Biochemist: The target is a Brassicaceae protein of the mitochondrial transcription termination factor family, possibly just one domain of it. Its sequence is: MGFDPTSSKFVRALTVTYRMSDKAREERISIYERLGFDVWPIFKKWPSCLTISEKNILNSVETFLGLGFTRDEFMMMVKHLPPCIGLPAETVKKKTEFLVKHMNWPLKVVASHPQVLGYNMEKRIIPRCNVITALMSKGLLRKGIELPSMSCVFSSTDQTFLNMYVRKHDKLVPELMAVFKGERVS

The starting design is a 65-residue minibinder: MKSKFEIMLEAVEDIISAINIAIVYLEQNGHNPEDDEIASILFSLLDEVSEIRKYLKEEVEKEKQ

Computed backbone of the complex, before any changes:
Amino acid sequence: MGFDPTSSKFVRALTVTYRMSDKAREERISIYERLGFDVWPIFKKWPSCLTISEKNILNSVETFLGLGFTRDEFMMMVKHLPPCIGLPAETVKKKTEFLVKHMNWPLKVVASHPQVLGYNMEKRIIPRCNVITALMSKGLLRKGIELPSMSCVFSSTDQTFLNMYVRKHDKLVPELMAVFKGERVS
Amino acid sequence: MKSKFEIMLEAVEDIISAINIAIVYLEQNGHNPEDDEIASILFSLLDEVSEIRKYLKEEVEKEKQ
Repeated sequence: MGFDPTSSKFVRALTVTYRMSDKAREERISIYERLGFDVWPIFKKWPSCLTISEKNILNSVETFLGLGFTRDEFMMMVKHLPPCIGLPAETVKKKTEFLVKHMNWPLKVVASHPQVLGYNMEKRIIPRCNVITALMSKGLLRKGIELPSMSCVFSSTDQTFLNMYVRKHDKLVPELMAVFKGERVS
Repeated sequence: MKSKFEIMLEAVEDIISAINIAIVYLEQNGHNPEDDEIASILFSLLDEVSEIRKYLKEEVEKEKQ
């Protein structure tokens, strides 16, 4: 393996894969290879990739390609975030359609930030997007109509997001805190 | 030949990937990142490391000009 033998990650990789026979591991590796993946970098990041059933691997391929991701985009997303393979199809579809159709991020932008598909829809994605939409509708985002990066919106702590987008505008848009918390705003 | 900033950026990207993998794992196992103390710690780490990534990206971009 390519792990440092003294690291806790090495121990966890052994623990995760210990339940599988050598034959089962080889069969799973074969599935990824037939799909065009280089398995070693994926396994090194997320050893649990070998526990995903063939049915779920193939369903994941069909789901991402069906949403309009190119094969190259999907393979790059999995290379950078292997758990994409394990995300339920309904979850991937719901989040992708919201980000593209409701928020108008291009599909390529979602592909470059695949971790957003793993974030909580109701507690992180929707409330933060509603704050951004409210600010855009009032002309309060810096530099006009461009959406902020997904990293700034989704991959920050609540404190950082609040300071950047909510508390900065408290006087002009006092309802933003309620929007952020997911509370009804009339 | 990779610069020192490019080497550091690659290491930081690996750390960020690991943090996001852990967050996704918690979500897949029924944990809510926002309601779980572990998820809260992971998002705090993600926030701190993301600032380092931003700095390193700026330095790499300067080297290409």

What is the site like?

Structural biologist: It is a surface of helices and loops, met by two binder helices. The first covers a largely nonpolar patch around target Leu81, Pro82 and Pro83. The second reaches a polar stretch from target Ser155 to Thr160, and both touch target Tyr119. All structures and outcomes here are computed, with nothing measured in a lab.

Biochemist: The first step is Ile21→Arg, in the binder's first helix, where isoleucine rests against target Pro82 and Pro83. Does binding go down?

Structural biologist: Yes, it is predicted to fall. The variant has no reliable placement on the target, so its contacts are unknown. A charged side chain probably makes a poor partner for nonpolar proline rings.

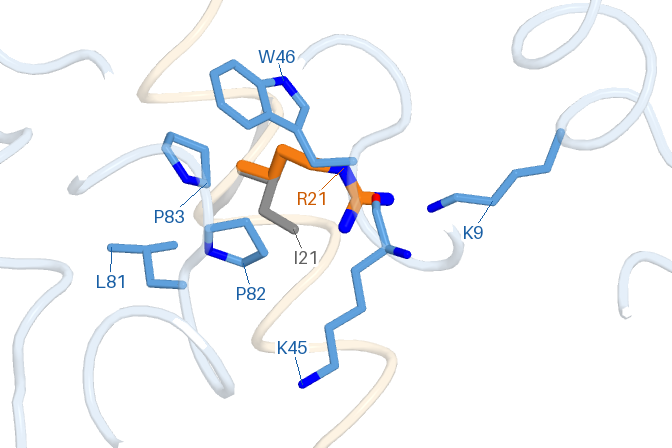
Ile21→Arg near target Leu81, Pro82 and Pro83, with the old side chain gray, the new one orange and target residues blue. Each close-up shows one of several predicted models, with close polar atoms joined by dashes; some don't hold up in repeat predictions, and the text doesn't count them.

Biochemist: In the second helix, binder Asp47 touches target Ser156 and Thr157 and hydrogen-bonds to Thr160. Where does Asp47→Glu stand relative to the parent sequence, our best so far?

Structural biologist: Behind it in predicted binding, with no dependable pose. The charge is unchanged, so the extra methylene may misplace the carboxylate in this background.

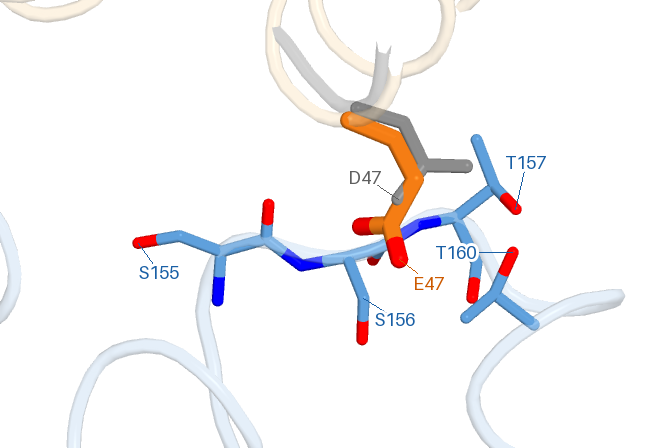
Asp47→Glu with target Ser156, Thr157 and Thr160.

Biochemist: Next come Val24→Ala, Phe43→His and Leu46→Ile together. The valine meets target Leu81, Pro83 and Gly118, the phenylalanine target Tyr119 and Arg124, and the leucine target Ser155. Should I expect a boost?

Structural biologist: No, expect a decline. The binder's position becomes uncertain. Alanine and histidine offer less nonpolar surface and isoleucine branches differently, which could loosen the fit, but no single change can be blamed.

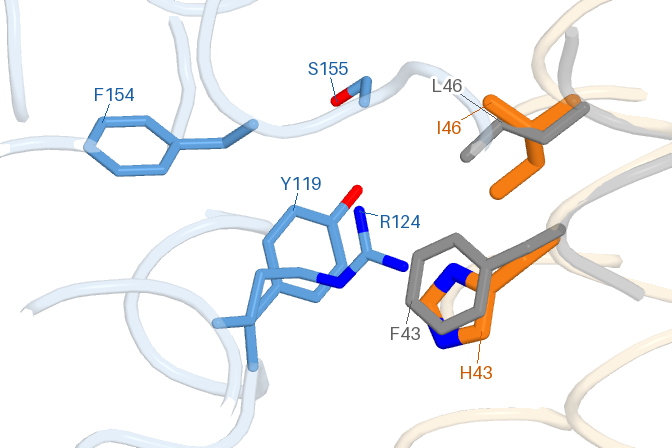
Phe43→His and Leu46→Ile with target Tyr119, Arg124 and Ser155.

Biochemist: Predict the consequence of Val24→Ser alone, at that first-helix contact with target Leu81, Pro83 and Gly118.

Structural biologist: Probably weaker engagement, and no clear bound arrangement emerges. Small, polar serine presumably cannot cover the patch as valine's methyl groups do.

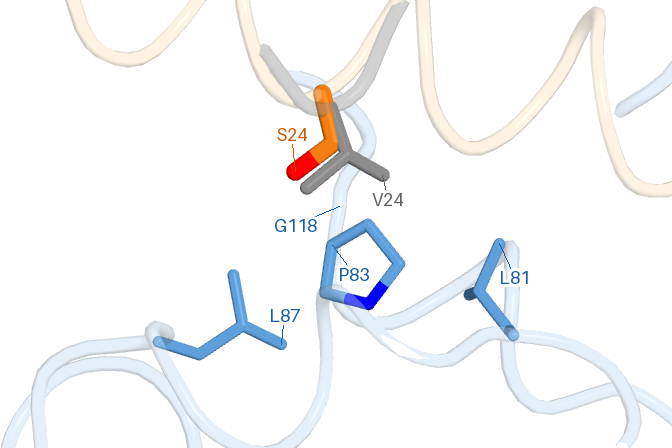
Val24→Ser with target Leu81, Pro83 and Gly118.

Biochemist: Binder Phe43, in the second helix, lies against target Tyr119 and Arg124. Does binding drop after Phe43→Trp?

Structural biologist: Yes, the prediction is a drop, without a trustworthy pose. Tryptophan is still aromatic, but its double ring may be too bulky for the space.

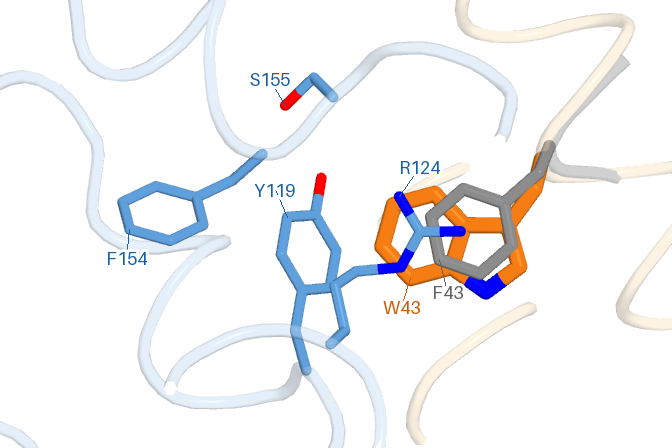
Phe43→Trp with target Tyr119, Arg124 and Phe154.

Biochemist: Binder Gln28, in the first helix, hydrogen-bonds to the backbone of target Gly86 and touches Leu87. Where does Gln28→Arg stand?

Structural biologist: Behind the parent sequence, as modelled. There are no reliable new contacts to inspect, though arginine's length or charge may suit this spot poorly.

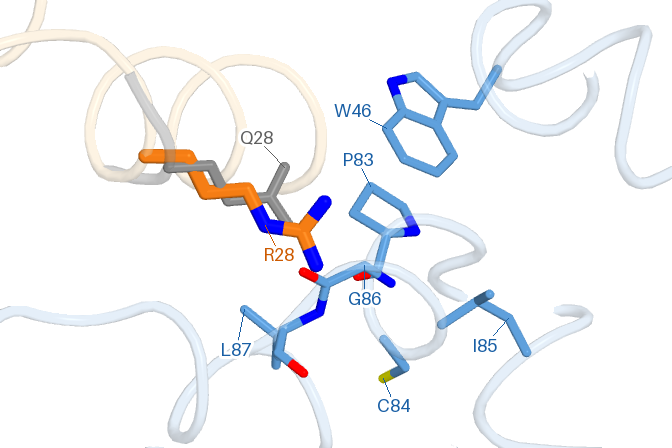
Gln28→Arg with target Gly86 and Leu87.

Biochemist: Now Asn32→Ser, Ser44→Ala and Asp47→Glu. The asparagine, in the binder's loop, contacts target Lys123. The serine, in the second helix, grazes target Thr157, and the aspartate bonds to target Thr160. Should I expect better binding?

Structural biologist: No, a decline is predicted, and the complex is poorly defined. Asp47→Glu already fared worse alone, so this says little about its companions. The starting design remains the parent sequence.

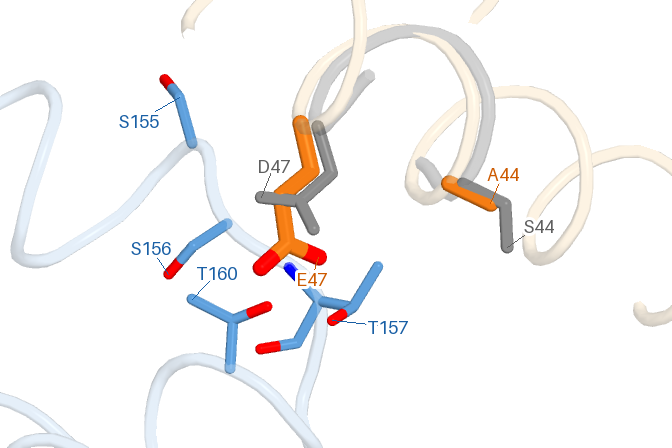
Asp47→Glu and Ser44→Ala with target Ser156, Thr157 and Thr160.

Biochemist: Binder Glu27, in the first helix, sits against target Asn120. What do you predict for Glu27→Arg?

Structural biologist: Probably weaker engagement, with no settled pose. Target Lys123 and Arg124 are in that neighbourhood, so reversing the charge might introduce repulsion.

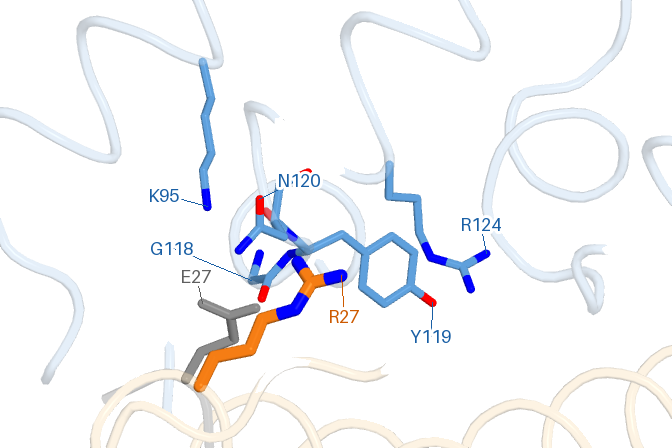
Glu27→Arg with target Lys95, Asn120 and Arg124.

Biochemist: Binder Ser50, in the second helix, only brushes target Ser155. Does binding go down with Ser50→Leu?

Structural biologist: No, predicted binding goes up, and this becomes the parent sequence. Leucine also just brushes target Ser155, while binder Gln28 loses its hydrogen bond to target Gly86, so the contacts don't explain the gain. Leucine favors helices more than serine does and may steady this one.

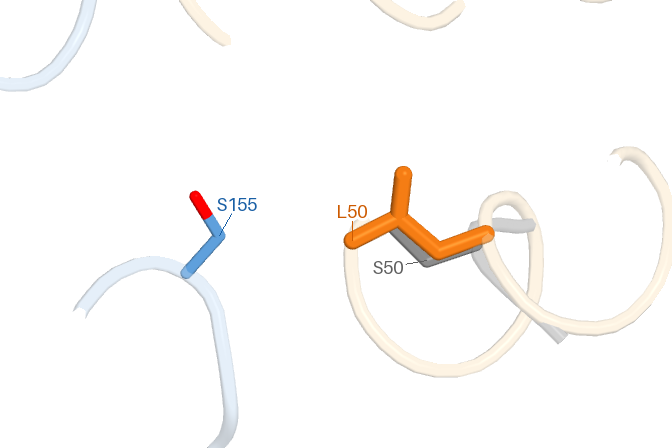
Ser50→Leu with target Ser155.

Biochemist: Binder Ala18, in the first helix, has no lasting contact with the target. How does Ala18→Leu compare with the new parent sequence?

Structural biologist: It falls far behind in predicted binding, and no convincing pose forms. The larger side chain might crowd the binder's own fold or its approach to the target.

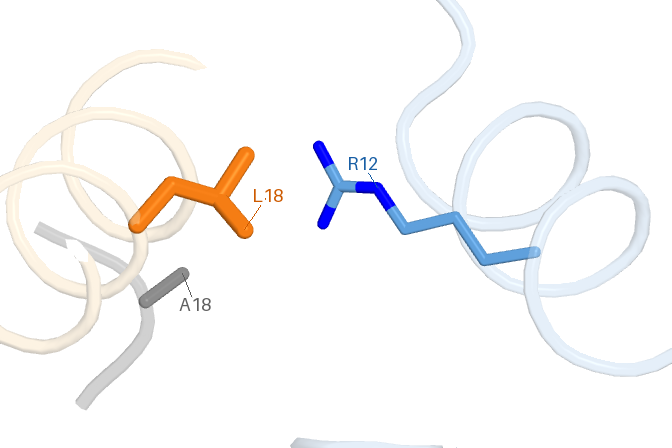
Ala18→Leu with target Arg12.

Biochemist: This step combines Val24→Ile, Asp36→Glu and Asp47→Glu. In the parent sequence, the valine touches target Leu81 and Gly118. On the binder's second helix, Asp36 forms a salt bridge with target Lys123, while Asp47 meets target Ser156 and Thr157 and bonds to Thr160. Should I expect a boost?

Structural biologist: Yes, a boost is predicted, and all three changes are carried forward. Binder Ile24 reaches target Pro83 as well, and Glu36 keeps the salt bridge. Binder Glu47 leaves target Ser156 but hydrogen-bonds to Thr160 and to both the backbone and side chain of Thr157.

Fuller nonpolar packing and a longer polar reach could both help, though neither is isolated here. Asp47→Glu hurt the starting design, so either its effect depends on the surrounding sequence or the other changes outweigh it.

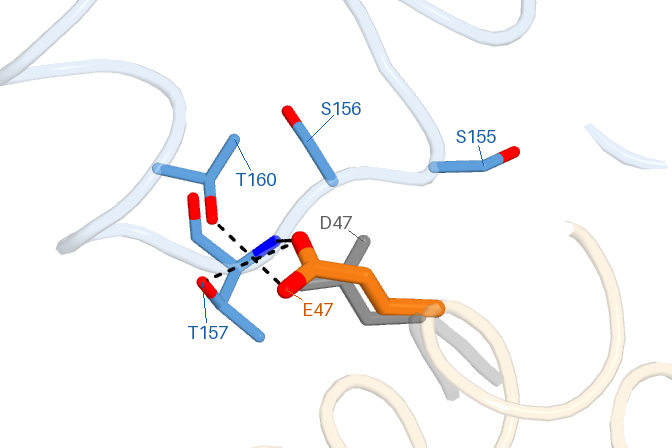
Asp47→Glu with target Ser155, Ser156, Thr157 and Thr160.

Biochemist: Predict the consequence of Ala18→Leu in this parent sequence, where the alanine still makes no steady target contact.

Structural biologist: Probably much weaker engagement, again with no reliable placement. The same result in two backgrounds suggests that this position has little room.

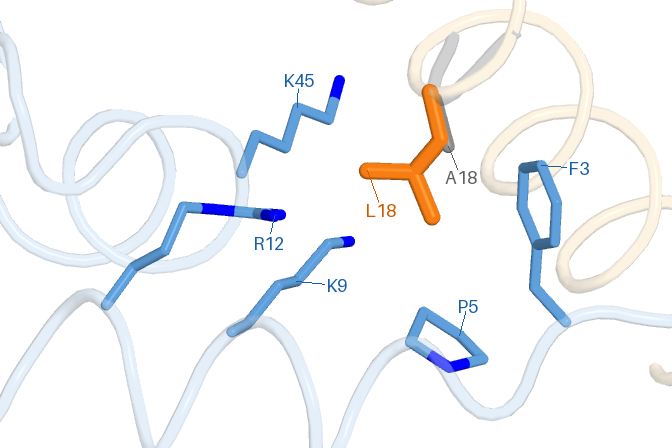
Ala18→Leu with target Lys9, Arg12 and Lys45.

Biochemist: Binder Ala39, in the second helix, also lacks a persistent target contact. Does Ala39→Lys lower binding?

Structural biologist: No, computed binding rises, and the change joins the parent sequence. Lysine makes no steady contact either, so the interface offers no explanation. An effect on the binder's surface charge is possible.

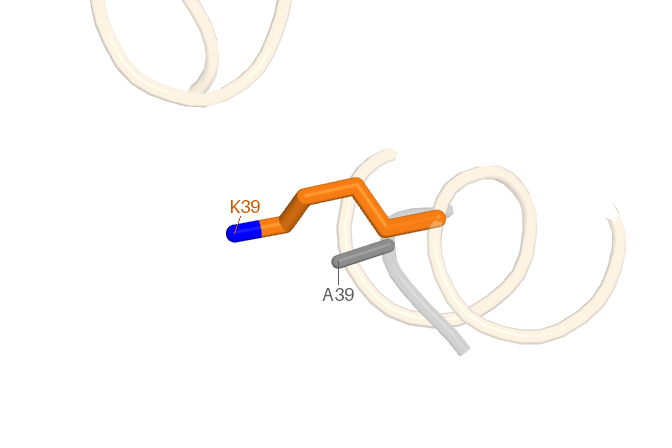
Ala39→Lys, with no target residue near enough to be drawn.

Biochemist: Binder Glu47 now hydrogen-bonds to target Thr157 and Thr160. Where does Glu47→Arg stand?

Structural biologist: Far behind the parent sequence in the prediction, with no credible pose. A carboxylate accepts hydrogen bonds from hydroxyls and backbone amides, whereas arginine is a bulkier, positive donor that probably cannot fill that role.

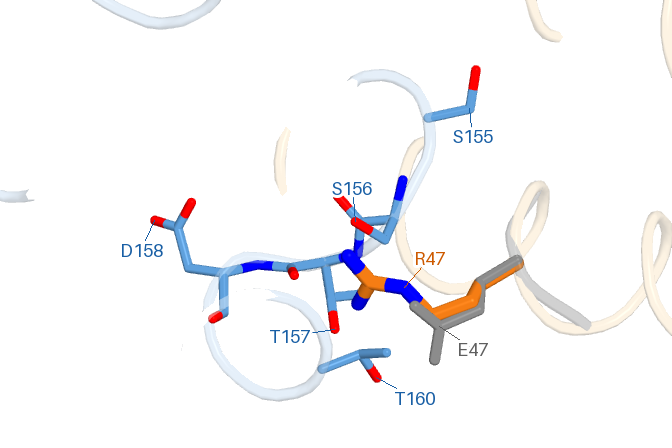
Glu47→Arg with target Thr157, Asp158 and Thr160.

Biochemist: Consider Ile21→Glu, Ile24→Ser and Ser44→Glu. Binder Ile21 currently lies against target Lys45 and Pro83, binder Ile24 meets target Leu81 and Gly118, and binder Ser44 skims target Thr157. Should I expect stronger binding?

Structural biologist: No, expect a steep decline. The binder cannot be placed with confidence. Making both isoleucines polar plausibly strips away nonpolar packing, in line with the earlier single changes at those positions, but the three effects cannot be separated.

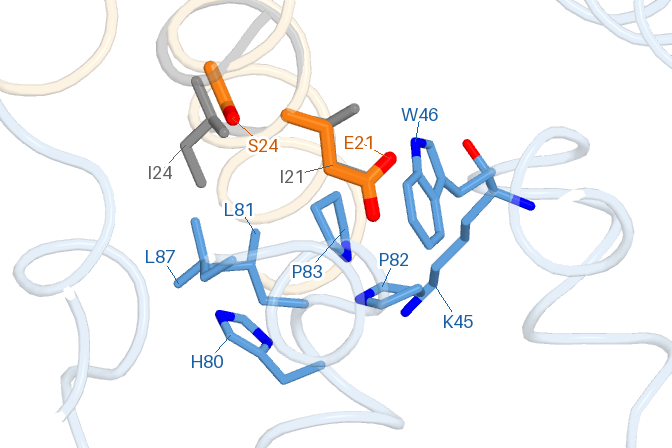
Ile21→Glu and Ile24→Ser with target Lys45, Leu81 and Pro83.

Biochemist: Which design comes out best overall?

Structural biologist: The one carrying Val24→Ile, Asp36→Glu, Ala39→Lys, Asp47→Glu and Ser50→Leu. Its predicted binding is far better than the starting design's, and its interface is modelled with confidence. Its sequence is: MKSKFEIMLEAVEDIISAINIAIIYLEQNGHNPEDEEIKSILFSLLEEVLEIRKYLKEEVEKEKQ

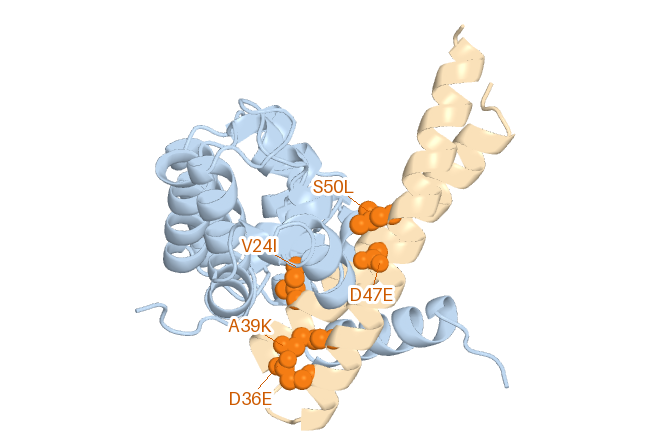
The whole final complex, with the target pale blue, the binder pale orange and side chains that differ from the start as orange spheres.

Biochemist: So what does this target want from a binder?

Structural biologist: On the first helix, the predictions favor branched nonpolar side chains at positions 21 and 24, against target Lys45, Leu81, Pro83 and Gly118, with binder Glu27 hydrogen-bonding to target Asn120. Binder Ser17 bonds to the backbone of target His80, and binder Asn20 and Ile23 engage target Tyr119, though these three are never varied.

On the second helix, they favor phenylalanine at 43, against target Tyr119, Arg124 and Ser155, with binder Leu46 alongside. Position 47 suits a carboxylate facing target Thr157 and Thr160, with glutamate coming out ahead only in company with other changes. Binder Leu50 and Lys39 help for reasons the contacts don't reveal.

The predictions argue against polar replacements at 21 and 24, leucine at 18, tryptophan at 43, and arginine at 27, 28 or 47.